# Fitting a minibinder to an archaeal acylphosphatase

One face of the acylphosphatase from Archaeoglobus fulgidus poses a mixed chemical problem. Arginines line a helix, glutamates occupy a nearby loop, and tyrosines lie among them. A binder has to accommodate both signs of charge while covering aromatic rings, and it must compensate any polar group that it pulls away from water.

The target sequence: MIALEIYVSGNVQGVGFRYFTRRVARELGIKGYVKNLPDGRVYIYAVGEELTLDKFLSAVKSGPPLATVRGVEVKKAEIENYESFEVAY

The starting minibinder, 92 residues long: GLTLKVELKKKNNIYTYTFDVDDDGEKAKLRIEVELDKKGNAKVKKVEASKKSKLLEAILKNFLKAKTIDDVVMFVDQIADDPKLLKELAKQ

Backbone model:
Amino acid sequence: MIALEIYVSGNVQGVGFRYFTRRVARELGIKGYVKNLPDGRVYIYAVGEELTLDKFLSAVKSGPPLATVRGVEVKKAEIENYESFEVAY
Amino acid sequence: GLTLKVELKKKNNIYTYTFDVDDDGEKAKLRIEVELDKKGNAKVKKVEASKKSKLLEAILKNFLKAKTIDDVVMFVDQIADDPKLLKELAKQ
């Protein structure tokens, strides 16, 4: 189990990105949250097994159909307990 | 203008949404508790409103139309991203 902070840049807000991310995370059993940042990026905190997080990152890099992902920055983070994966505001 | 602040608290199978609406200084607050069954079907369990408001009624109406939690999440994301959508829904 590891924790990641993920910053997604591009045309990623107002395109269903948070809904998409939540759906993928829950299908994979990843815990954490996704939120829009004031600077136009999407922020994700994700906790899971390394191989599962690799699958999750691949999905995030692709994004939902209306999104254009231009960049993804990934940082290791401290593990925090979350019961599920949810959208945050 | 119109601003919308959203808060979500989840505890077990209960999703509690709080909406703070400010329409040109006219403020209203709505709290909705949604309970999920094991299949993910969503049921509005509790509603608290600070006052009668067409904007709050539009939010509640869309929560009542939702069949699953995914429907709720999608709706909330849409109005959080574009609060003007809420004004359009309130005209219906």

Every structure and binding outcome here is a prediction, with no experimental measurement behind it.

In the starting model, the binder's second helix lies against target R18, Y19 and R22, while its first two strands meet the loop carrying target E86 and Y89. Each mutant is made from the parent sequence, meaning the best design so far, and is compared with it. Mutations always refer to the binder.

## 1. N12D and D77S

The N12D and D77S changes badly hurt predicted binding, leaving no reliable model of the complex. In the parent, binder D77 on helix 2 forms a salt bridge with target R18 and hydrogen bonds to target Y89 and the Y19 backbone. Serine is uncharged and probably too short to do the same. Binder N12, in a loop, only grazes target E83, although an aspartate there could add repulsion.

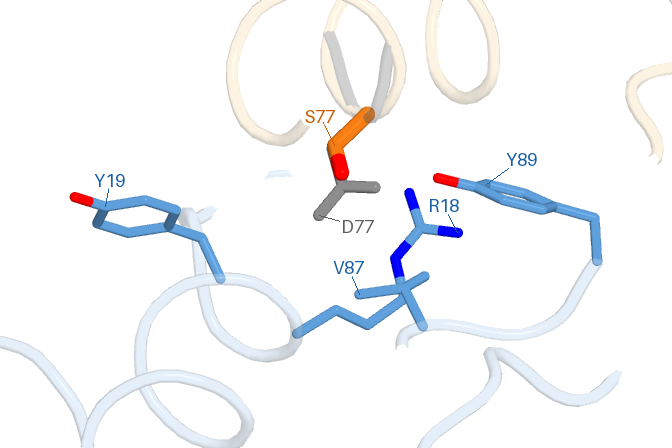
D77S laid onto the parent's pose near target R18, Y19 and Y89, with the old side chain gray, the new one orange and target residues blue. Throughout, dashed lines are the polar contacts of just the one model drawn; some don't hold up in repeat predictions, and the text doesn't count them.

## 2. V6L and L8N

The predicted outcome of V6L with L8N is a gain in binding. Both strand 1 positions rest against target Y89 before and after. Leucine offers the ring more nonpolar surface, and binder N8 adds a hydrogen bond to the backbone of target V87. Either could explain the gain, which comes despite binder D81 losing its hydrogen bond to target N36. This mutant becomes the parent sequence.

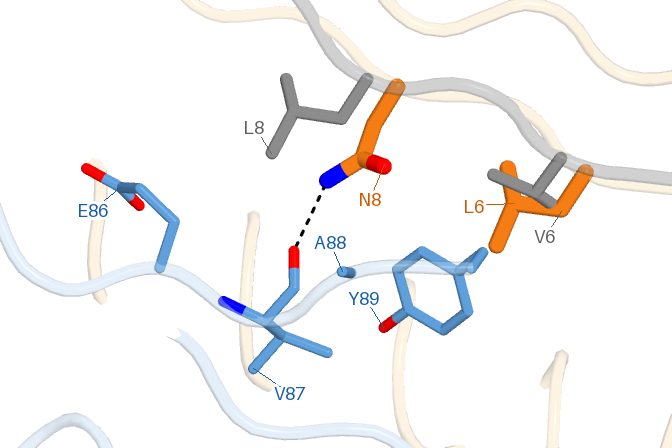
L8N and V6L beside target E86, V87, A88 and Y89.

## 3. N8L and L36E

Computed for N8L with L36E: tighter binding. Restoring leucine at position 8 gives up the bond to target V87 but keeps contact with Y89. On strand 3, binder L36 has no steady partner, whereas E36 forms a salt bridge with target R26, a plausible source of the gain. Binder K10, N12 and Y15 also pick up contacts with target S84, E83 and R22, respectively. Both mutations are carried forward.

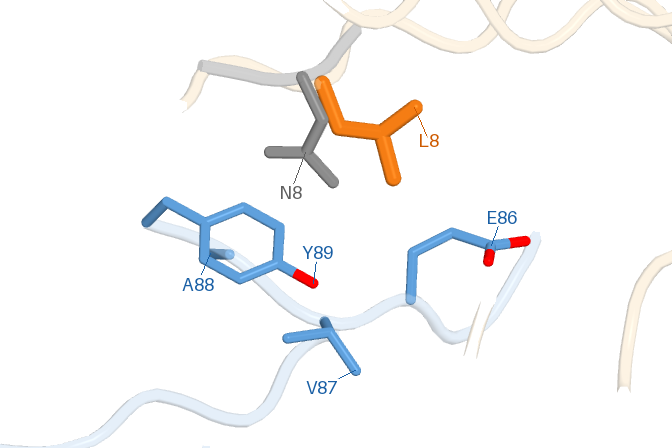
N8L beside target E86, V87, A88 and Y89.

## 4. L8H and D70G

The L8H and D70G variant is predicted to bind far worse, and its placement on the target is uncertain. Binder D70, on helix 2, normally lies against target Y19 and pairs with R22 and R23. Glycine removes that side chain and tends to loosen helices. Histidine meanwhile puts a more polar group beside target Y89, so both mutations may contribute.

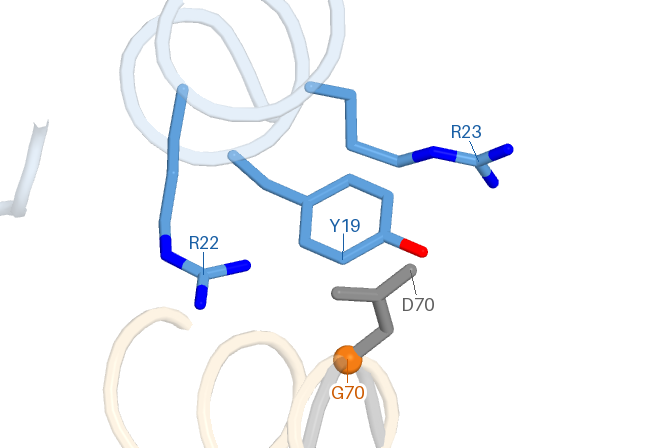
D70G laid onto the parent's pose, with target Y19, R22 and R23.

## 5. V73I and D77M

With V73I and D77M, the result is a far looser predicted binder than the parent, with no dependable bound structure. Binder V73 on helix 2 nestles against target Y19 and R22, where isoleucine needs more room. Methionine cannot reproduce the hydrogen bonds from binder D77 to target Y89 and the Y19 backbone, which may leave those groups without a partner.

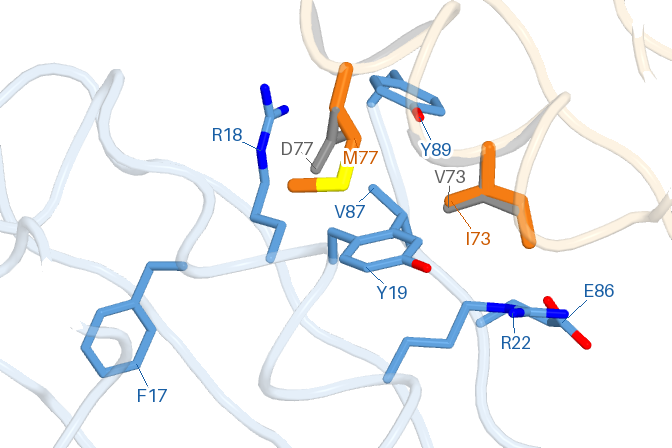
D77M and V73I laid onto the parent's pose, near target R18, Y19, R22 and Y89.

## 6. L6S and V76L

The L6S and V76L changes sharply reduce predicted binding, and no convincing complex emerges. In the parent, binder L6 on strand 1 and V76 on helix 2 both touch target Y89. Serine takes nonpolar surface away from this ring, while the longer leucine could crowd it. Their effects cannot be separated here.

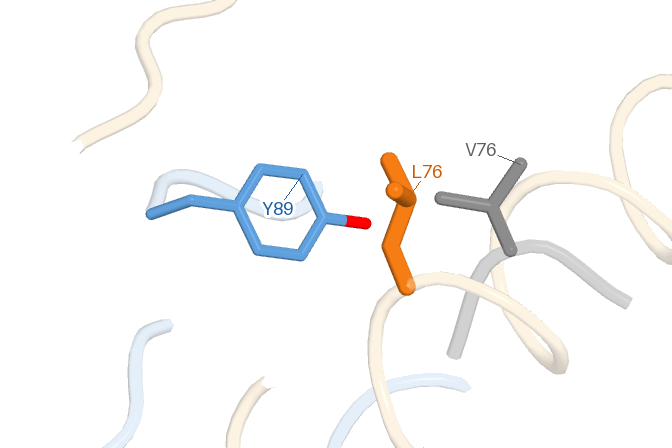
V76L beside target Y89.

## 7. L8I and M74E

The modelled outcome of L8I with M74E is a large loss of binding. Binder I8 still meets target Y89, and E74 on helix 2 still meets target Y19. Elsewhere, binder K10 and N12 let go of target E83, and binder D70 stops touching target Y19. Isoleucine's branching may shift the strand, or a charged glutamate may be a poor substitute for methionine against an aromatic ring.

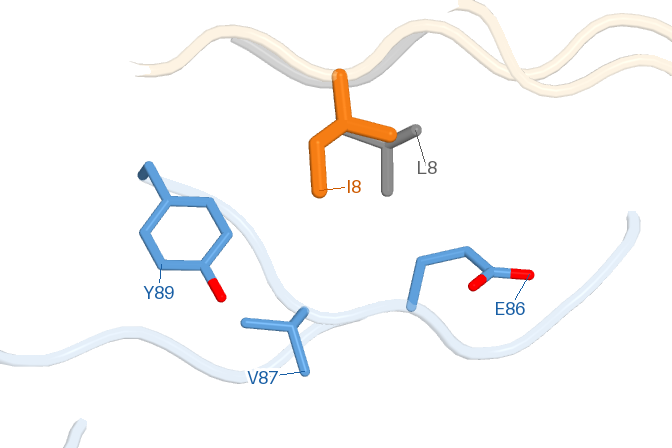
L8I beside target E86, V87 and Y89.

## 8. K10M and D70V

For K10M with D70V, the computation gives much weaker binding and no trustworthy pose. Binder K10, on strand 1, forms a salt bridge with target E83 and lies along S84 and E86. Methionine keeps much of its length without its charge. Valine likewise removes the charge that binder D70 presents to target R22 and R23, so attraction probably fades in both patches.

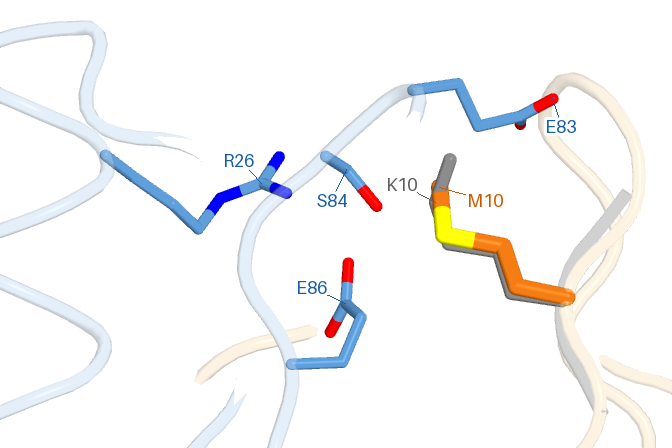
K10M laid onto the parent's pose, with target R26, E83, S84 and E86.

## 9. N12Y and V73W

The N12Y and V73W variant is expected to bind far worse, and it cannot be placed with confidence. Binder N12 holds target E83 through a backbone hydrogen bond, which tyrosine could in principle retain. The likelier problem is tryptophan, whose large ring system must fit where a small valine meets target Y19 and R22.

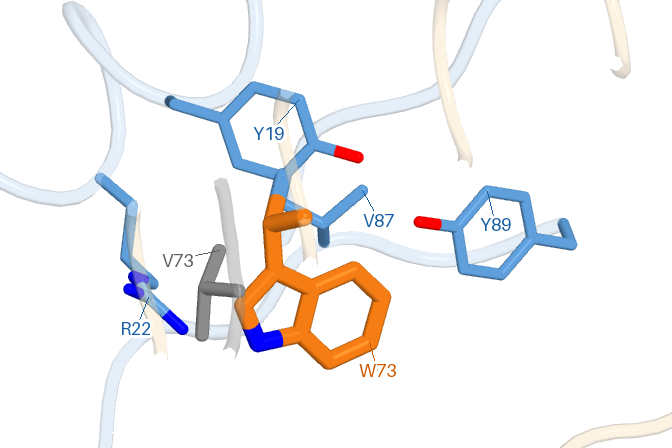
V73W among target Y19, R22, V87 and Y89.

## 10. L8Y and K11H

Combining L8Y and K11H yields a much looser predicted binder than the parent, with an unresolved binding geometry. Both sit on strand 1, where binder K11 only brushes target E83 and binder L8 presses against target Y89. Tyrosine may be too bulky for the latter space, though histidine's contribution is unknown.

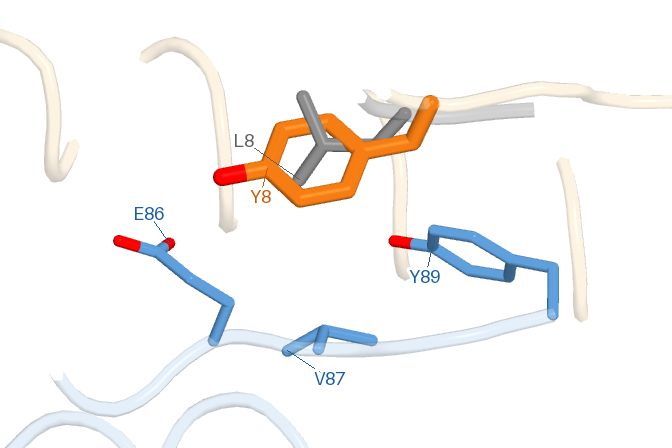
L8Y beside target E86, V87 and Y89.

## 11. L6V and D77E

The L6V and D77E changes severely hurt predicted binding. Valine still touches target Y89. The longer E77 loses aspartate's hydrogen bond to that tyrosine, but pairs with target R18 and bonds to the backbone of F17, R18 and Y19. Binder D81 gains a bond to the target G14 backbone, while binder K10 loses target S84 and binder E36 loses target R26. Richer local contacts may thus come at the expense of fit elsewhere.

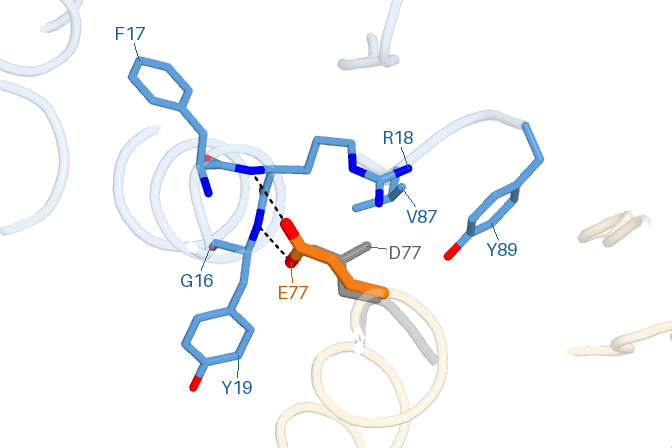
D77E near target G16, F17, R18, Y19 and Y89.

## 12. E26K and S50N

The predicted outcome of E26K with S50N is no real change in binding. Binder positions 26, on strand 3, and 50, in a loop, make no lasting contact with the target before or after, which probably explains why even a charge reversal is tolerated. Binder K10 loses its packing against target S84 at no evident cost. The parent sequence stays as it is.

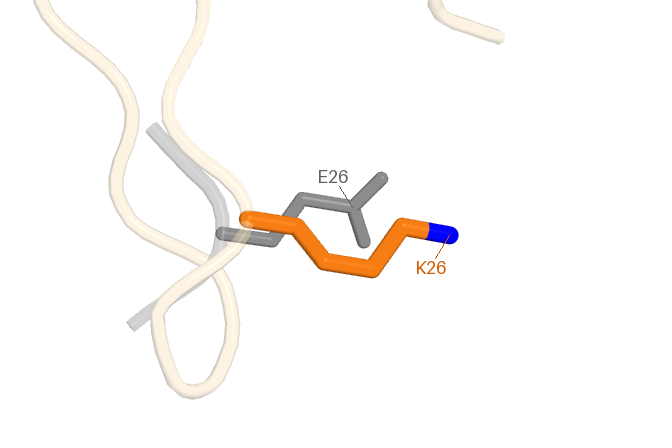
E26K, with no target residue close enough to be drawn.

## 13. E36Q and D70Y

Computed for E36Q with D70Y: far weaker binding, without a reliable bound arrangement. Both mutations remove negative charge facing the target's helix. Glutamine cannot form E36's salt bridge to target R26, and tyrosine puts a bulky neutral ring where aspartate pairs with target R22 and R23. Lost attraction and crowding are both plausible causes.

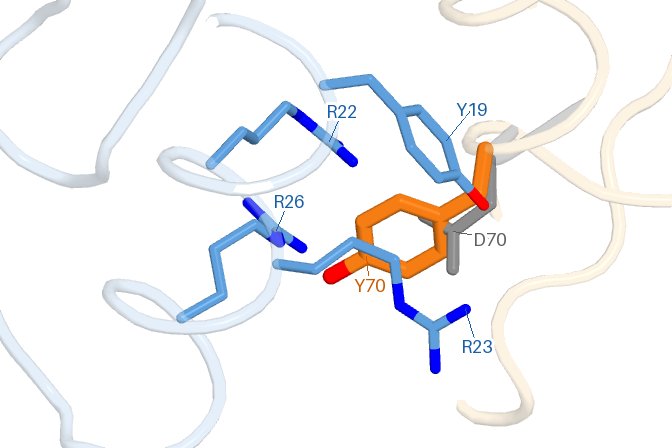
D70Y laid onto the parent's pose, with target Y19, R22, R23 and R26.

## 14. A49S and V73F

The A49S and V73F variant binds far worse in the prediction, and its position on the target is unclear. Binder A49, on strand 4, has no steady target contact, so suspicion falls on phenylalanine overfilling valine's place against target Y19 and R22. An effect of serine on the binder's fold remains possible.

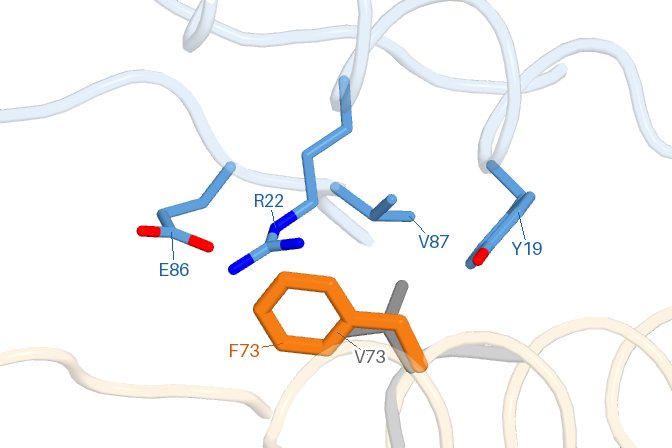
V73F laid onto the parent's pose, with target Y19, R22, E86 and V87.

## 15. N12K and D82Y

With N12K and D82Y, the result is a tighter predicted binder than the parent. Binder K12 keeps the backbone hydrogen bond to target E83, and its positive charge may suit that acidic neighborhood. In another binder loop, D82 has no steady partner, but Y82 lies against target G14 and hydrogen bonds to its backbone. Glycine leaves the main chain accessible to a flat ring, so this new contact may account for the gain, though neither mutation is tested alone. Both join the parent sequence.

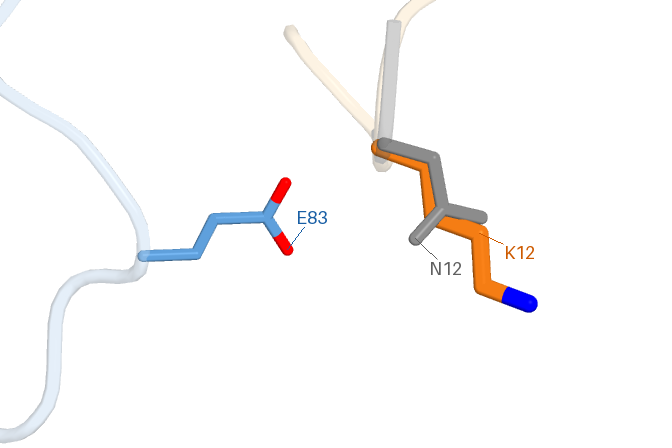
N12K beside target E83.

## 16. L6V and L8S

The L6V and L8S changes hurt predicted binding. Both smaller side chains still reach target Y89, but they presumably cover less of it than the leucines do. Farther away, binder K10 loses its hydrogen bond to target S84 and binder E36 its salt bridge to target R26, suggesting that the strands sit differently.

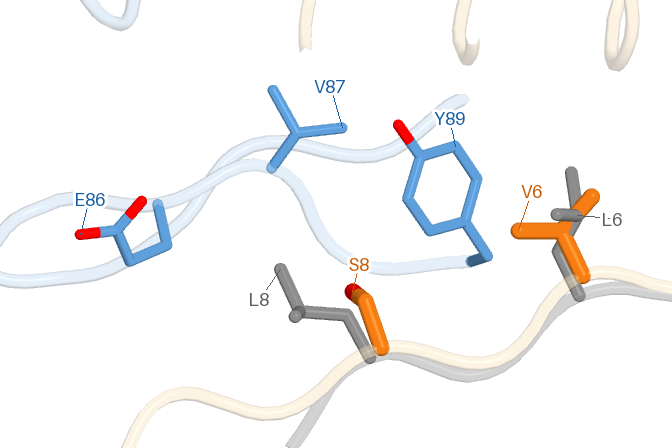
L8S and L6V beside target E86, V87 and Y89.

## 17. K10T and D70R

The computed outcome of K10T with D70R is a large loss of binding, with no well-defined complex. Threonine lacks the reach and charge with which binder K10 engages target E83, S84 and E86. Arginine at binder position 70 replaces an acid facing target R22 and R23, probably turning attraction into repulsion.

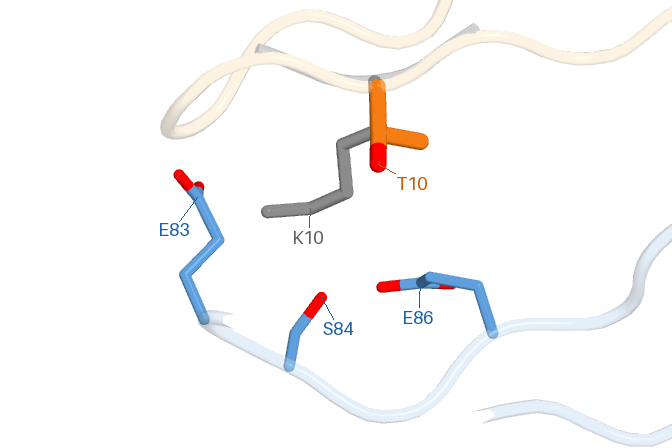
K10T laid onto the parent's pose, with target E83, S84 and E86.

## 18. K12N and V73I

For K12N with V73I, the prediction is much weaker binding. Asparagine drops the positive charge but retains the backbone bond to target E83. Isoleucine keeps valine's contact with target R22 and loses Y19.

Binder E36 also loses its salt bridge to target R26, binder D77 its bond to the target Y19 backbone, and binder D81 its packing against target G14. Binder D70 gains a hydrogen bond to target Y19, but binder K10 ends up near the like-charged target R26. One extra methyl group may be enough to shift the interface, although K12N could share the blame.

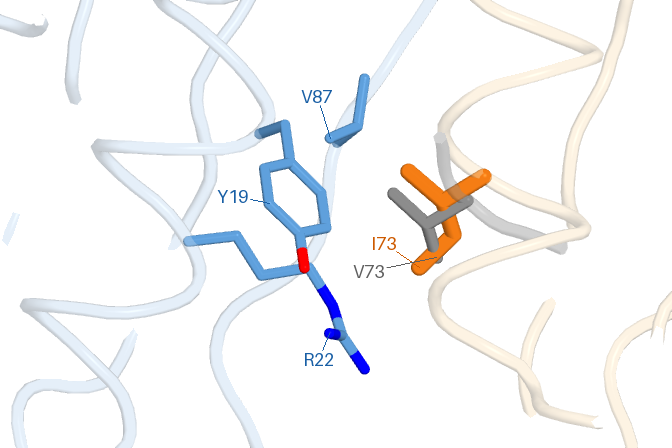
V73I among target Y19, R22 and V87.

## What this target wants from a binder

The best design is mutant 15, which carries V6L, N12K, L36E and D82Y relative to the start. It is predicted to bind far better than the starting design, and its interface is modelled with confidence.

Its sequence: GLTLKLELKKKKNIYTYTFDVDDDGEKAKLRIEVEEDKKGNAKVKKVEASKKSKLLEAILKNFLKAKTIDDVVMFVDQIADYPKLLKELAKQ

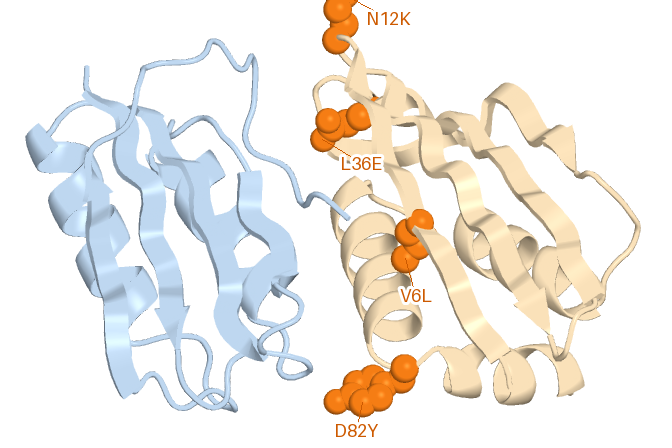
The whole final complex, with the target pale blue, the binder pale orange and the side chains that differ from the start as orange spheres.

Because the mutations come in pairs, preferences at single positions are inferences. The predictions favor acids facing the target's arginines: binder D70 for target R22 and R23, binder E36 for target R26, and binder D77 and D81 around target R18. At binder position 77, aspartate's length seems to matter as well as its charge. Opposite target E83, S84 and E86, they favor binder K10, supported by Y15 and the backbone bond at position 12.

Around the target's tyrosines, the predictions favor nonpolar side chains of closely matched size. Binder L6, L8, V76 and A80 surround target Y89, although asparagine also appears workable at position 8. Binder V73 and M74 cover target Y19, and binder Y82 extends the interface to target G14.

The changes to avoid, on these predictions, are replacing binder D70 or D77, removing the charge of K10, and enlarging V73 even slightly. Serine at binder position 6 or 8, a ring at 8 and an acid at 74 also appear only in mutants with weaker predicted binding.